Scientist: The surface this binder covers is a strand near the target's N-terminus, together with a neighbouring helix and loops. The target is [acyl-carrier-protein] S-malonyltransferase from Gammaproteobacteria, and the design is an 88-residue minibinder.

Target sequence: MKILFTFPGQGTQHPGMLQQLPGTELAQAREVLGAEVDTLDTPEVLKHTRAVQLALLIAGVAWAHELERRGVSPDIVSGLSIGAYPAAVVAGALDFTDALNLVALRGDLMEQAYRTATA

Starting design: GRRLRGRLFVELDGMLFIAEVEDERDVRRVLDAVAEDAPDQHEVRLRLEVDGRSVELRIRNPDGTVSEEEIRREFDGFVRRALREFAR

The two are predicted to dock like this:
């Protein structure tokens, strides 16, 4: 049996998606990003691409690691766009805390670029 | 006869995974691993694709009221439907 983990892009997020996550990933995200993690998955905050990207990263890694603990381990990981970051973490190519910082920066830059383009 | 050889797609909160399955045992092994965490998902979506045809299941659980036992019954029904559809 061959297993591929793939991580979705923007549009798949939902309010409350960070509630009831297994493992330590949400706690690690709080250590890196601070209290903003507590509101990332609220409807108002999820209107912002930065929050969506962070929520998808945190939830994707947490559930992937949980499945691995239960014996469903990937042979291949993949992700396009924002999904590349949780894929890299699960593949062991990127530390989760580094991914959090990169995705936070990516989201900030994208929102800055959007404001410039639409002004 | 076919052995349910195909791709099993499993959508969870924040990720999708695809298992290349050879038979019913592979399908049930994947579903068994998912069943323990399925009550904590807002939605679980399954699709088994065999030779361009598919069988699907969607379980919505936003309130957490769907039990693991109920989910396992739905998963068993999914496997039985797949056997009827593809095991000719």

How do they fit together?

Colleague: The binder's second strand pairs with the target's strand, with backbone hydrogen bonds from binder L16, I18 and E20 to target T6, L4 and K2. Binder M15 and F17 lie against hydrophobic residues including target F5 and L67, while the binder's first helix runs past target M1, R70 and W63. All the structures and outcomes we discuss are computed, not measured. Each round is ranked against the baseline, the best design so far.

Scientist: True or false: M15F+E20D would boost affinity.

Colleague: False; predicted affinity stays level. Phenylalanine keeps methionine's contacts with target F5, F7, A64 and L67 but loses W63, and binder H42 no longer rests against target H14. Aspartate preserves the backbone bond to target K2. Neither substitution is kept.

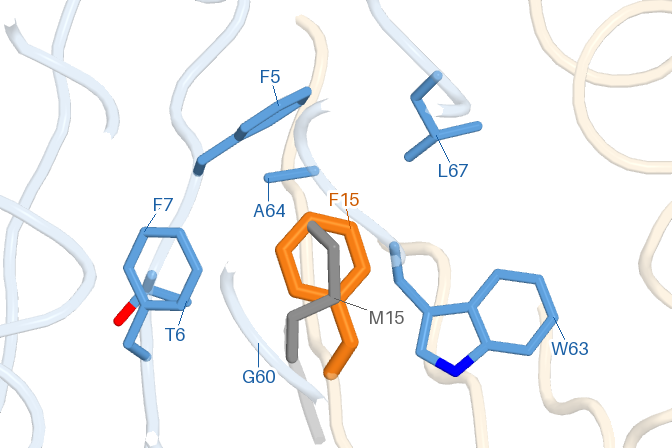
M15F among target F5, F7, W63, A64 and L67, with the old side chain gray, the new one orange and target residues blue. These views use one predicted model apiece and draw its polar contacts as dashes; the text counts only contacts that most of the models share.

Scientist: Is G14H tolerated without loss of affinity?

Colleague: Yes, with predicted affinity about unchanged. The loop glycine only grazes the target, whereas histidine hydrogen-bonds to target H14 and touches M17 and A59. Binder Q41 loses target W63, which may offset the gain. Glycine stays.

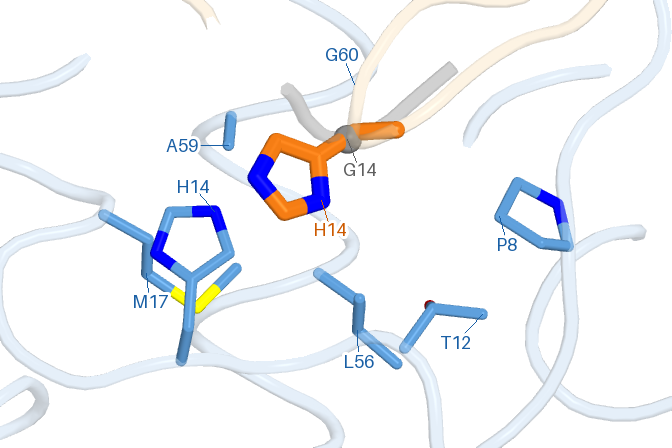
G14H with target H14, M17 and A59.

Scientist: Evaluate E20R: better binder, worse binder, or equivalent?

Colleague: A far worse binder, by prediction. Glutamate lies against target K2, so arginine may bring like charges together. That is an inference, since the variant cannot be placed reliably on the target.

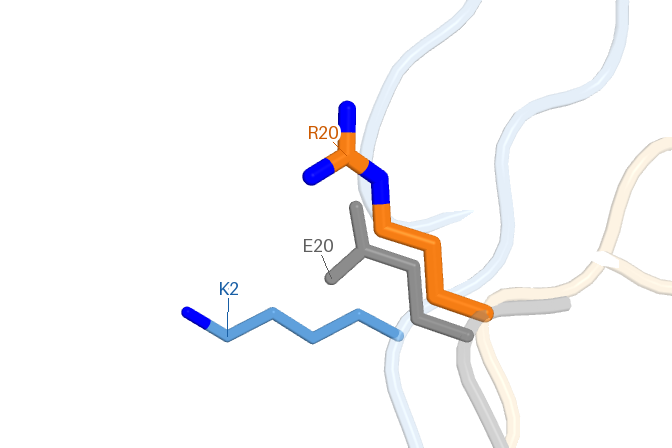
E20R beside target K2.

Scientist: Would E20V outcompete the baseline?

Colleague: Plausibly not; they look evenly matched in the predictions. Valine keeps both the backbone bond and the contact with target K2, suggesting that a negative charge is dispensable here. The baseline stands.

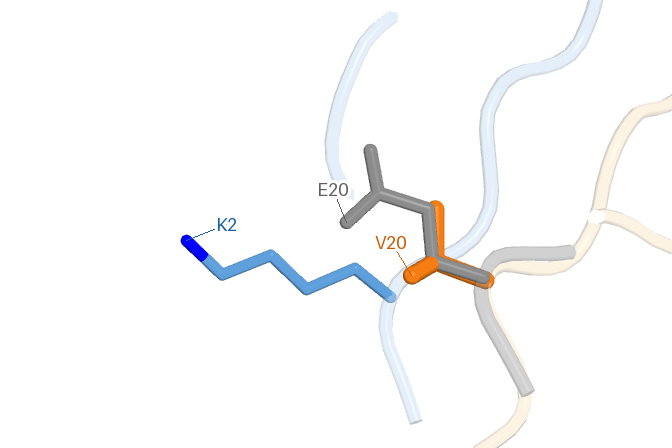
E20V beside target K2.

Scientist: Does D37Y leave binding intact?

Colleague: Yes, predicted binding is essentially untouched. This helix aspartate forms a salt bridge with target R70 but sits near the like-charged E66. Tyrosine hydrogen-bonds to both, keeps target W63 and reaches P22. These gains may simply balance the lost salt bridge, and it is not adopted.

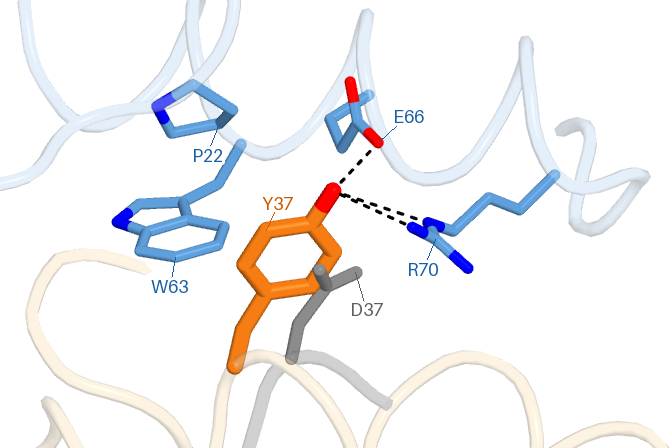
D37Y with target P22, W63, E66 and R70.

Scientist: What's the binding outcome of A33Y+D37N?

Colleague: A predicted reduction, with no dependable structure to inspect. Binder A33 just brushes target R70 and V72, where tyrosine might be too bulky, and asparagine removes the charge that pairs with R70. Either could be responsible.

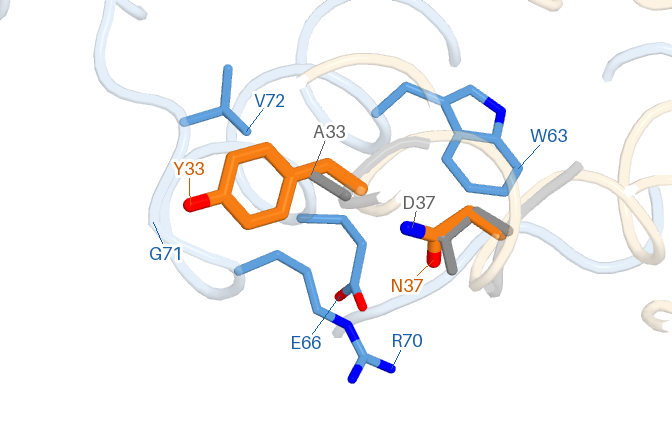
A33Y+D37N with target W63, E66, R70 and V72.

Scientist: True or false: E20A would raise affinity.

Colleague: False; computed affinity stays level, so the baseline holds. Alanine still touches target K2 and keeps the backbone bond, although binder D13 loses target H14. Strand pairing uses main-chain atoms, which probably explains why so small a side chain suffices.

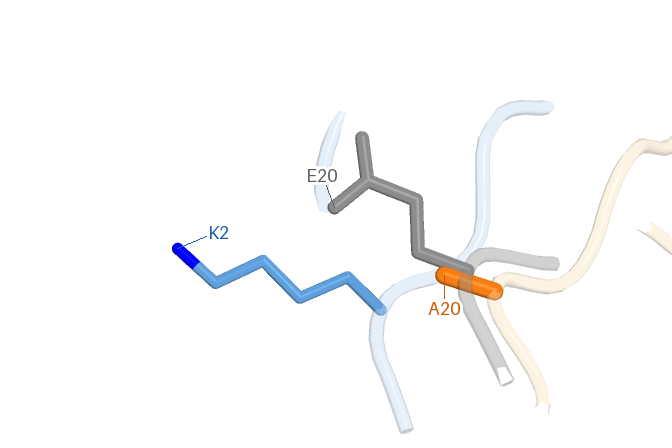
E20A beside target K2.

Scientist: Is L16G tolerated without loss of affinity?

Colleague: Yes, and predicted affinity even improves. Glycine gives up leucine's side-chain contact with target T6, but keeps the strand pairing and adds a hydrogen bond from its backbone to T6. Binder M15 gains target G60 and binder F17 gains target I3, while binder D13 and R29 lose target H14 and M1, respectively. Removing bulk may let the strand settle closer. L16G joins the baseline.

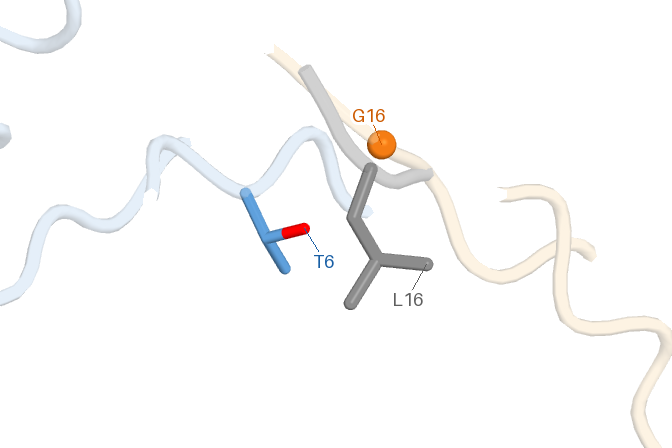
L16G beside target T6.

Scientist: How does F17G+D40A rate: better, worse, or equivalent?

Colleague: Worse, in predicted binding. The phenylalanine ring lies against target I3, F5, L67 and V72, and glycine leaves almost no contact. Alanine at binder position 40 keeps target W63 and adds Q20, and binder H42 gains a hydrogen bond to target H14. Losing the ring is a plausible cause, but this round does not separate the substitutions.

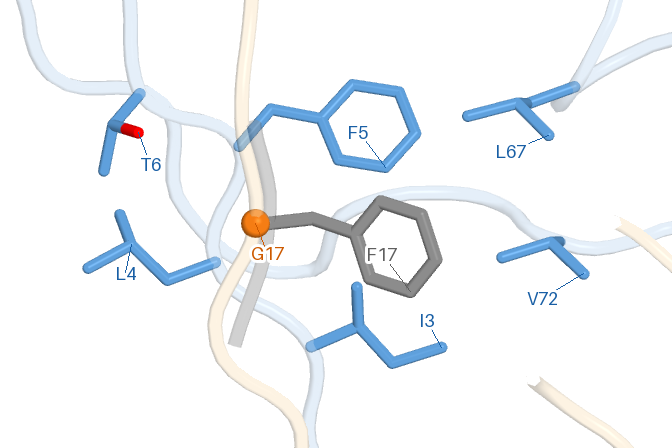
F17G with target I3, F5, L67 and V72.

Scientist: Would F17Y outcompete the baseline?

Colleague: No, it is predicted to lose. Tyrosine touches the same target residues, I3, F5, L67 and V72, so the contacts alone do not explain it. Its hydroxyl may be costly to bury among nonpolar side chains.

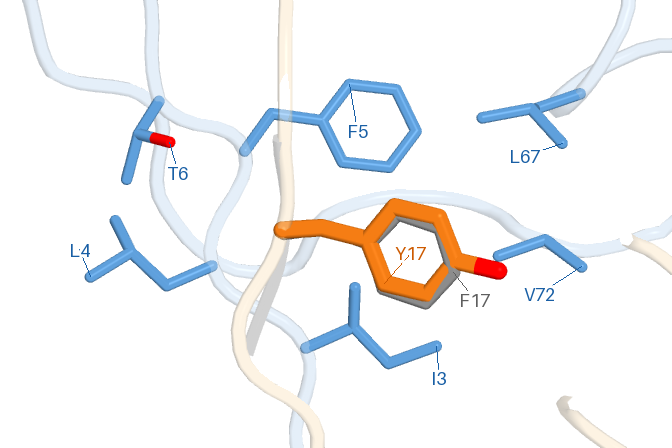
F17Y with target I3, F5, L67 and V72.

Scientist: Does A19S+D40A leave binding intact?

Colleague: No, it severely impairs modelled binding. In the baseline, binder A19 touches target M1 and binder D40 touches target W63; the variant has no trustworthy placement. Polar serine may suit the methionine poorly, though its effect cannot be separated from that of D40A.

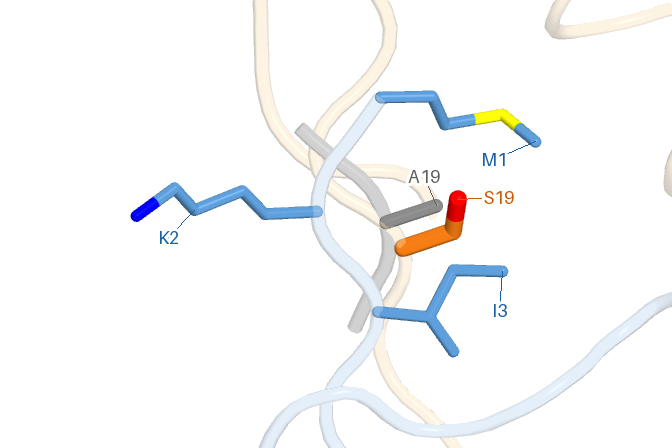
A19S with target M1, K2 and I3.

Scientist: What's the outcome of A19L alone?

Colleague: A large reduction in predicted binding, again without a reliable arrangement of the complex. Leucine is hydrophobic, but it may not fit the space alanine occupies beside target M1.

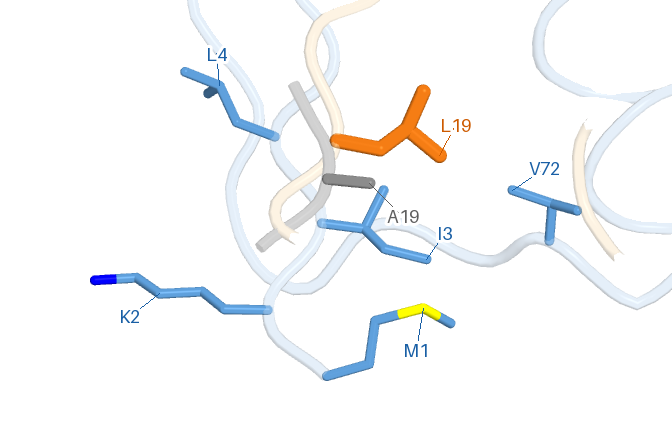
A19L with target M1, I3 and V72.

Scientist: True or false: L12A would strengthen binding.

Colleague: False; expected affinity drops sharply. L12, on the binder's first strand, only skims target L67, and the variant's position on the target is uncertain. Direct contact explains little; perhaps leucine supports the binder's own fold behind the interface.

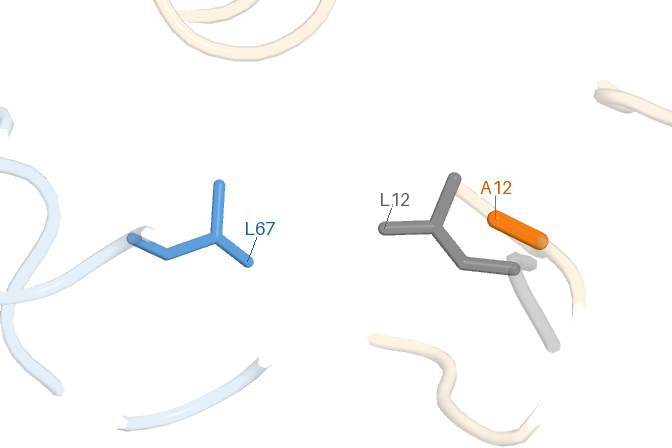
L12A near target L67.

Scientist: Is I18R tolerated?

Colleague: Yes, with computed affinity about the same. Arginine keeps isoleucine's backbone bond and contact with target L4. Its long aliphatic stem may stand in for isoleucine while the charge reaches solvent. It is not carried forward.

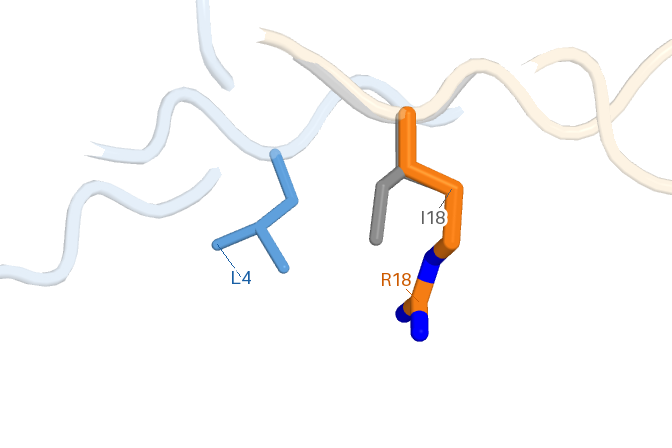
I18R beside target L4.

Scientist: Evaluate D40Y: better, worse, or equivalent?

Colleague: A far better binder, by prediction. Aspartate, at the end of the binder's first helix, touches only target W63; tyrosine lies against both W63 and Q20. Alanine also reaches both in F17G+D40A, so the benefit may lie in the broad surface a ring offers tryptophan. D40Y joins L16G in the baseline.

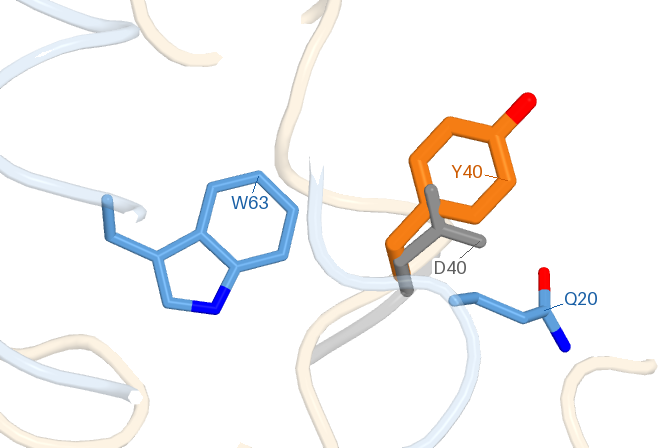
D40Y with target Q20 and W63.

Scientist: Would A19V+D37N outcompete that baseline?

Colleague: No, it is expected to lose by a wide margin. Valine touches target I3 as well as M1, while asparagine keeps target W63 but loses R70 and its salt bridge. The whole binder shifts: its L12 and I18 gain target W63 and T6, respectively, but its M15 leaves target F5, A64 and L67. That lost hydrophobic packing may be the cost, and either substitution could trigger it.

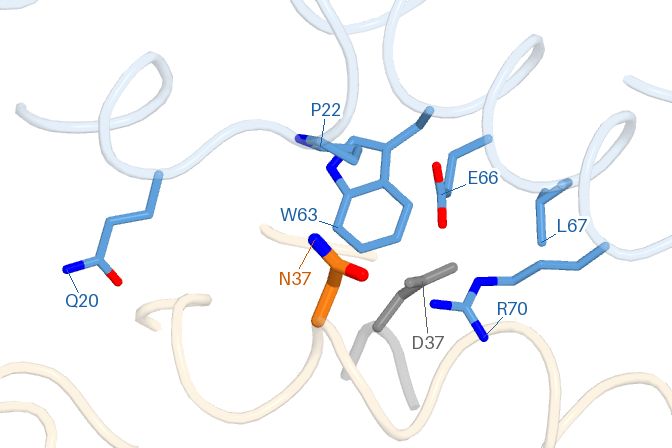
D37N with target W63, E66, L67 and R70.

Scientist: Does Q41M leave binding intact?

Colleague: No, predicted binding is badly impaired. This loop position touches target W63 either way. Elsewhere, binder M15, F17 and H42 lose their packing against target F5, I3 and H14, respectively, while binder D37 gains contact with target E66. The harm seems indirect, and the local contact does not explain it.

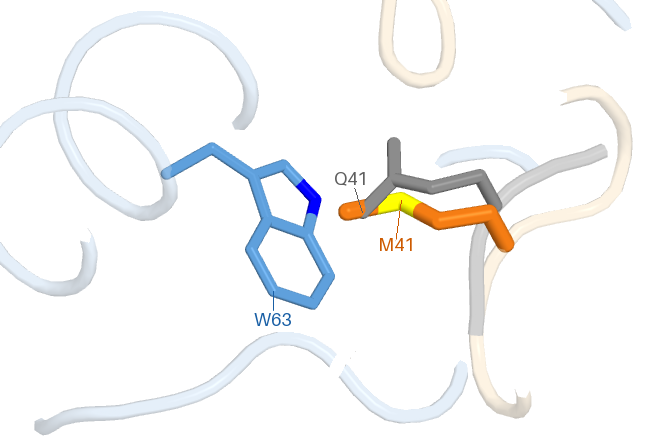
Q41M beside target W63.

Scientist: What's the binding outcome of D37I+H42I?

Colleague: A predicted improvement. Binder I37 gives up the salt bridge to target R70, but still touches R70 and W63, adds L67 and no longer puts a negative charge near E66. Binder I42 loses histidine's hydrogen bond to the backbone of target P15, keeps target H14 and G16, and adds M17. Binder E36 loses its packing against target R70 but retains their salt bridge. Added nonpolar contact plausibly outweighs the polar losses, though neither substitution can be credited alone. Both are kept.

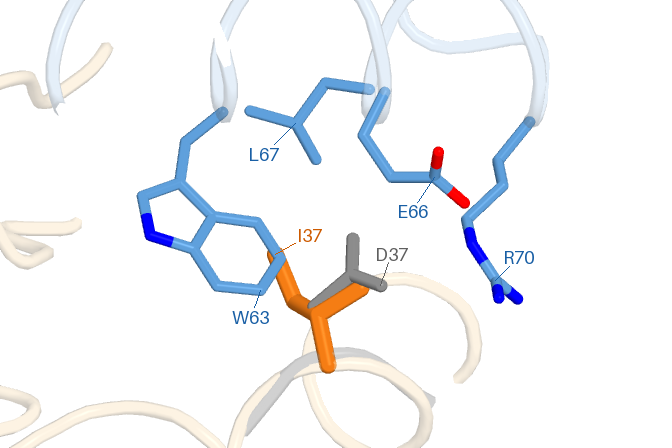
D37I with target W63, E66, L67 and R70.

Scientist: Which design ranks highest overall?

Colleague: The one carrying L16G+D37I+D40Y+H42I. It is predicted to bind far better than the start, and its interface is modelled with confidence.

Final design: GRRLRGRLFVELDGMGFIAEVEDERDVRRVLDAVAEIAPYQIEVRLRLEVDGRSVELRIRNPDGTVSEEEIRREFDGFVRRALREFAR

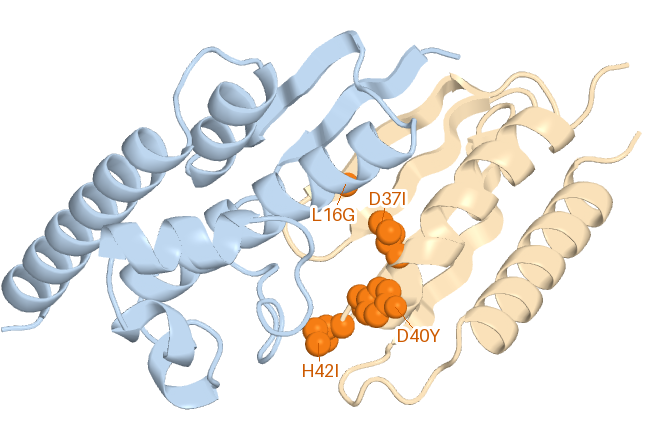
The whole final complex, with the target pale blue, the binder pale orange and the side chains that differ from the start as orange spheres.

Scientist: So what does this target want from a binder?

Colleague: The predictions favor a strand that pairs with the backbone of target K2, L4 and T6 and lays hydrophobic side chains, binder M15 and F17, on the patch around target F5 and L67. Along that binder strand, glycine is preferred to leucine at 16, and phenylalanine to tyrosine at 17. Position 18 accepts isoleucine or arginine, alanine fares best at 19, and 20 accepts acidic or small nonpolar residues.

Around target W63, they favor tyrosine at binder position 40 and, taken together, isoleucines at 37 and 42, with binder E36 supplying a salt bridge to target R70. They also favor keeping binder L12 and Q41, whose importance exceeds what their direct contacts suggest. The things to avoid in the binder, on these predictions, are arginine facing target K2, a hydroxyl on the ring at 17 and extra bulk at 19.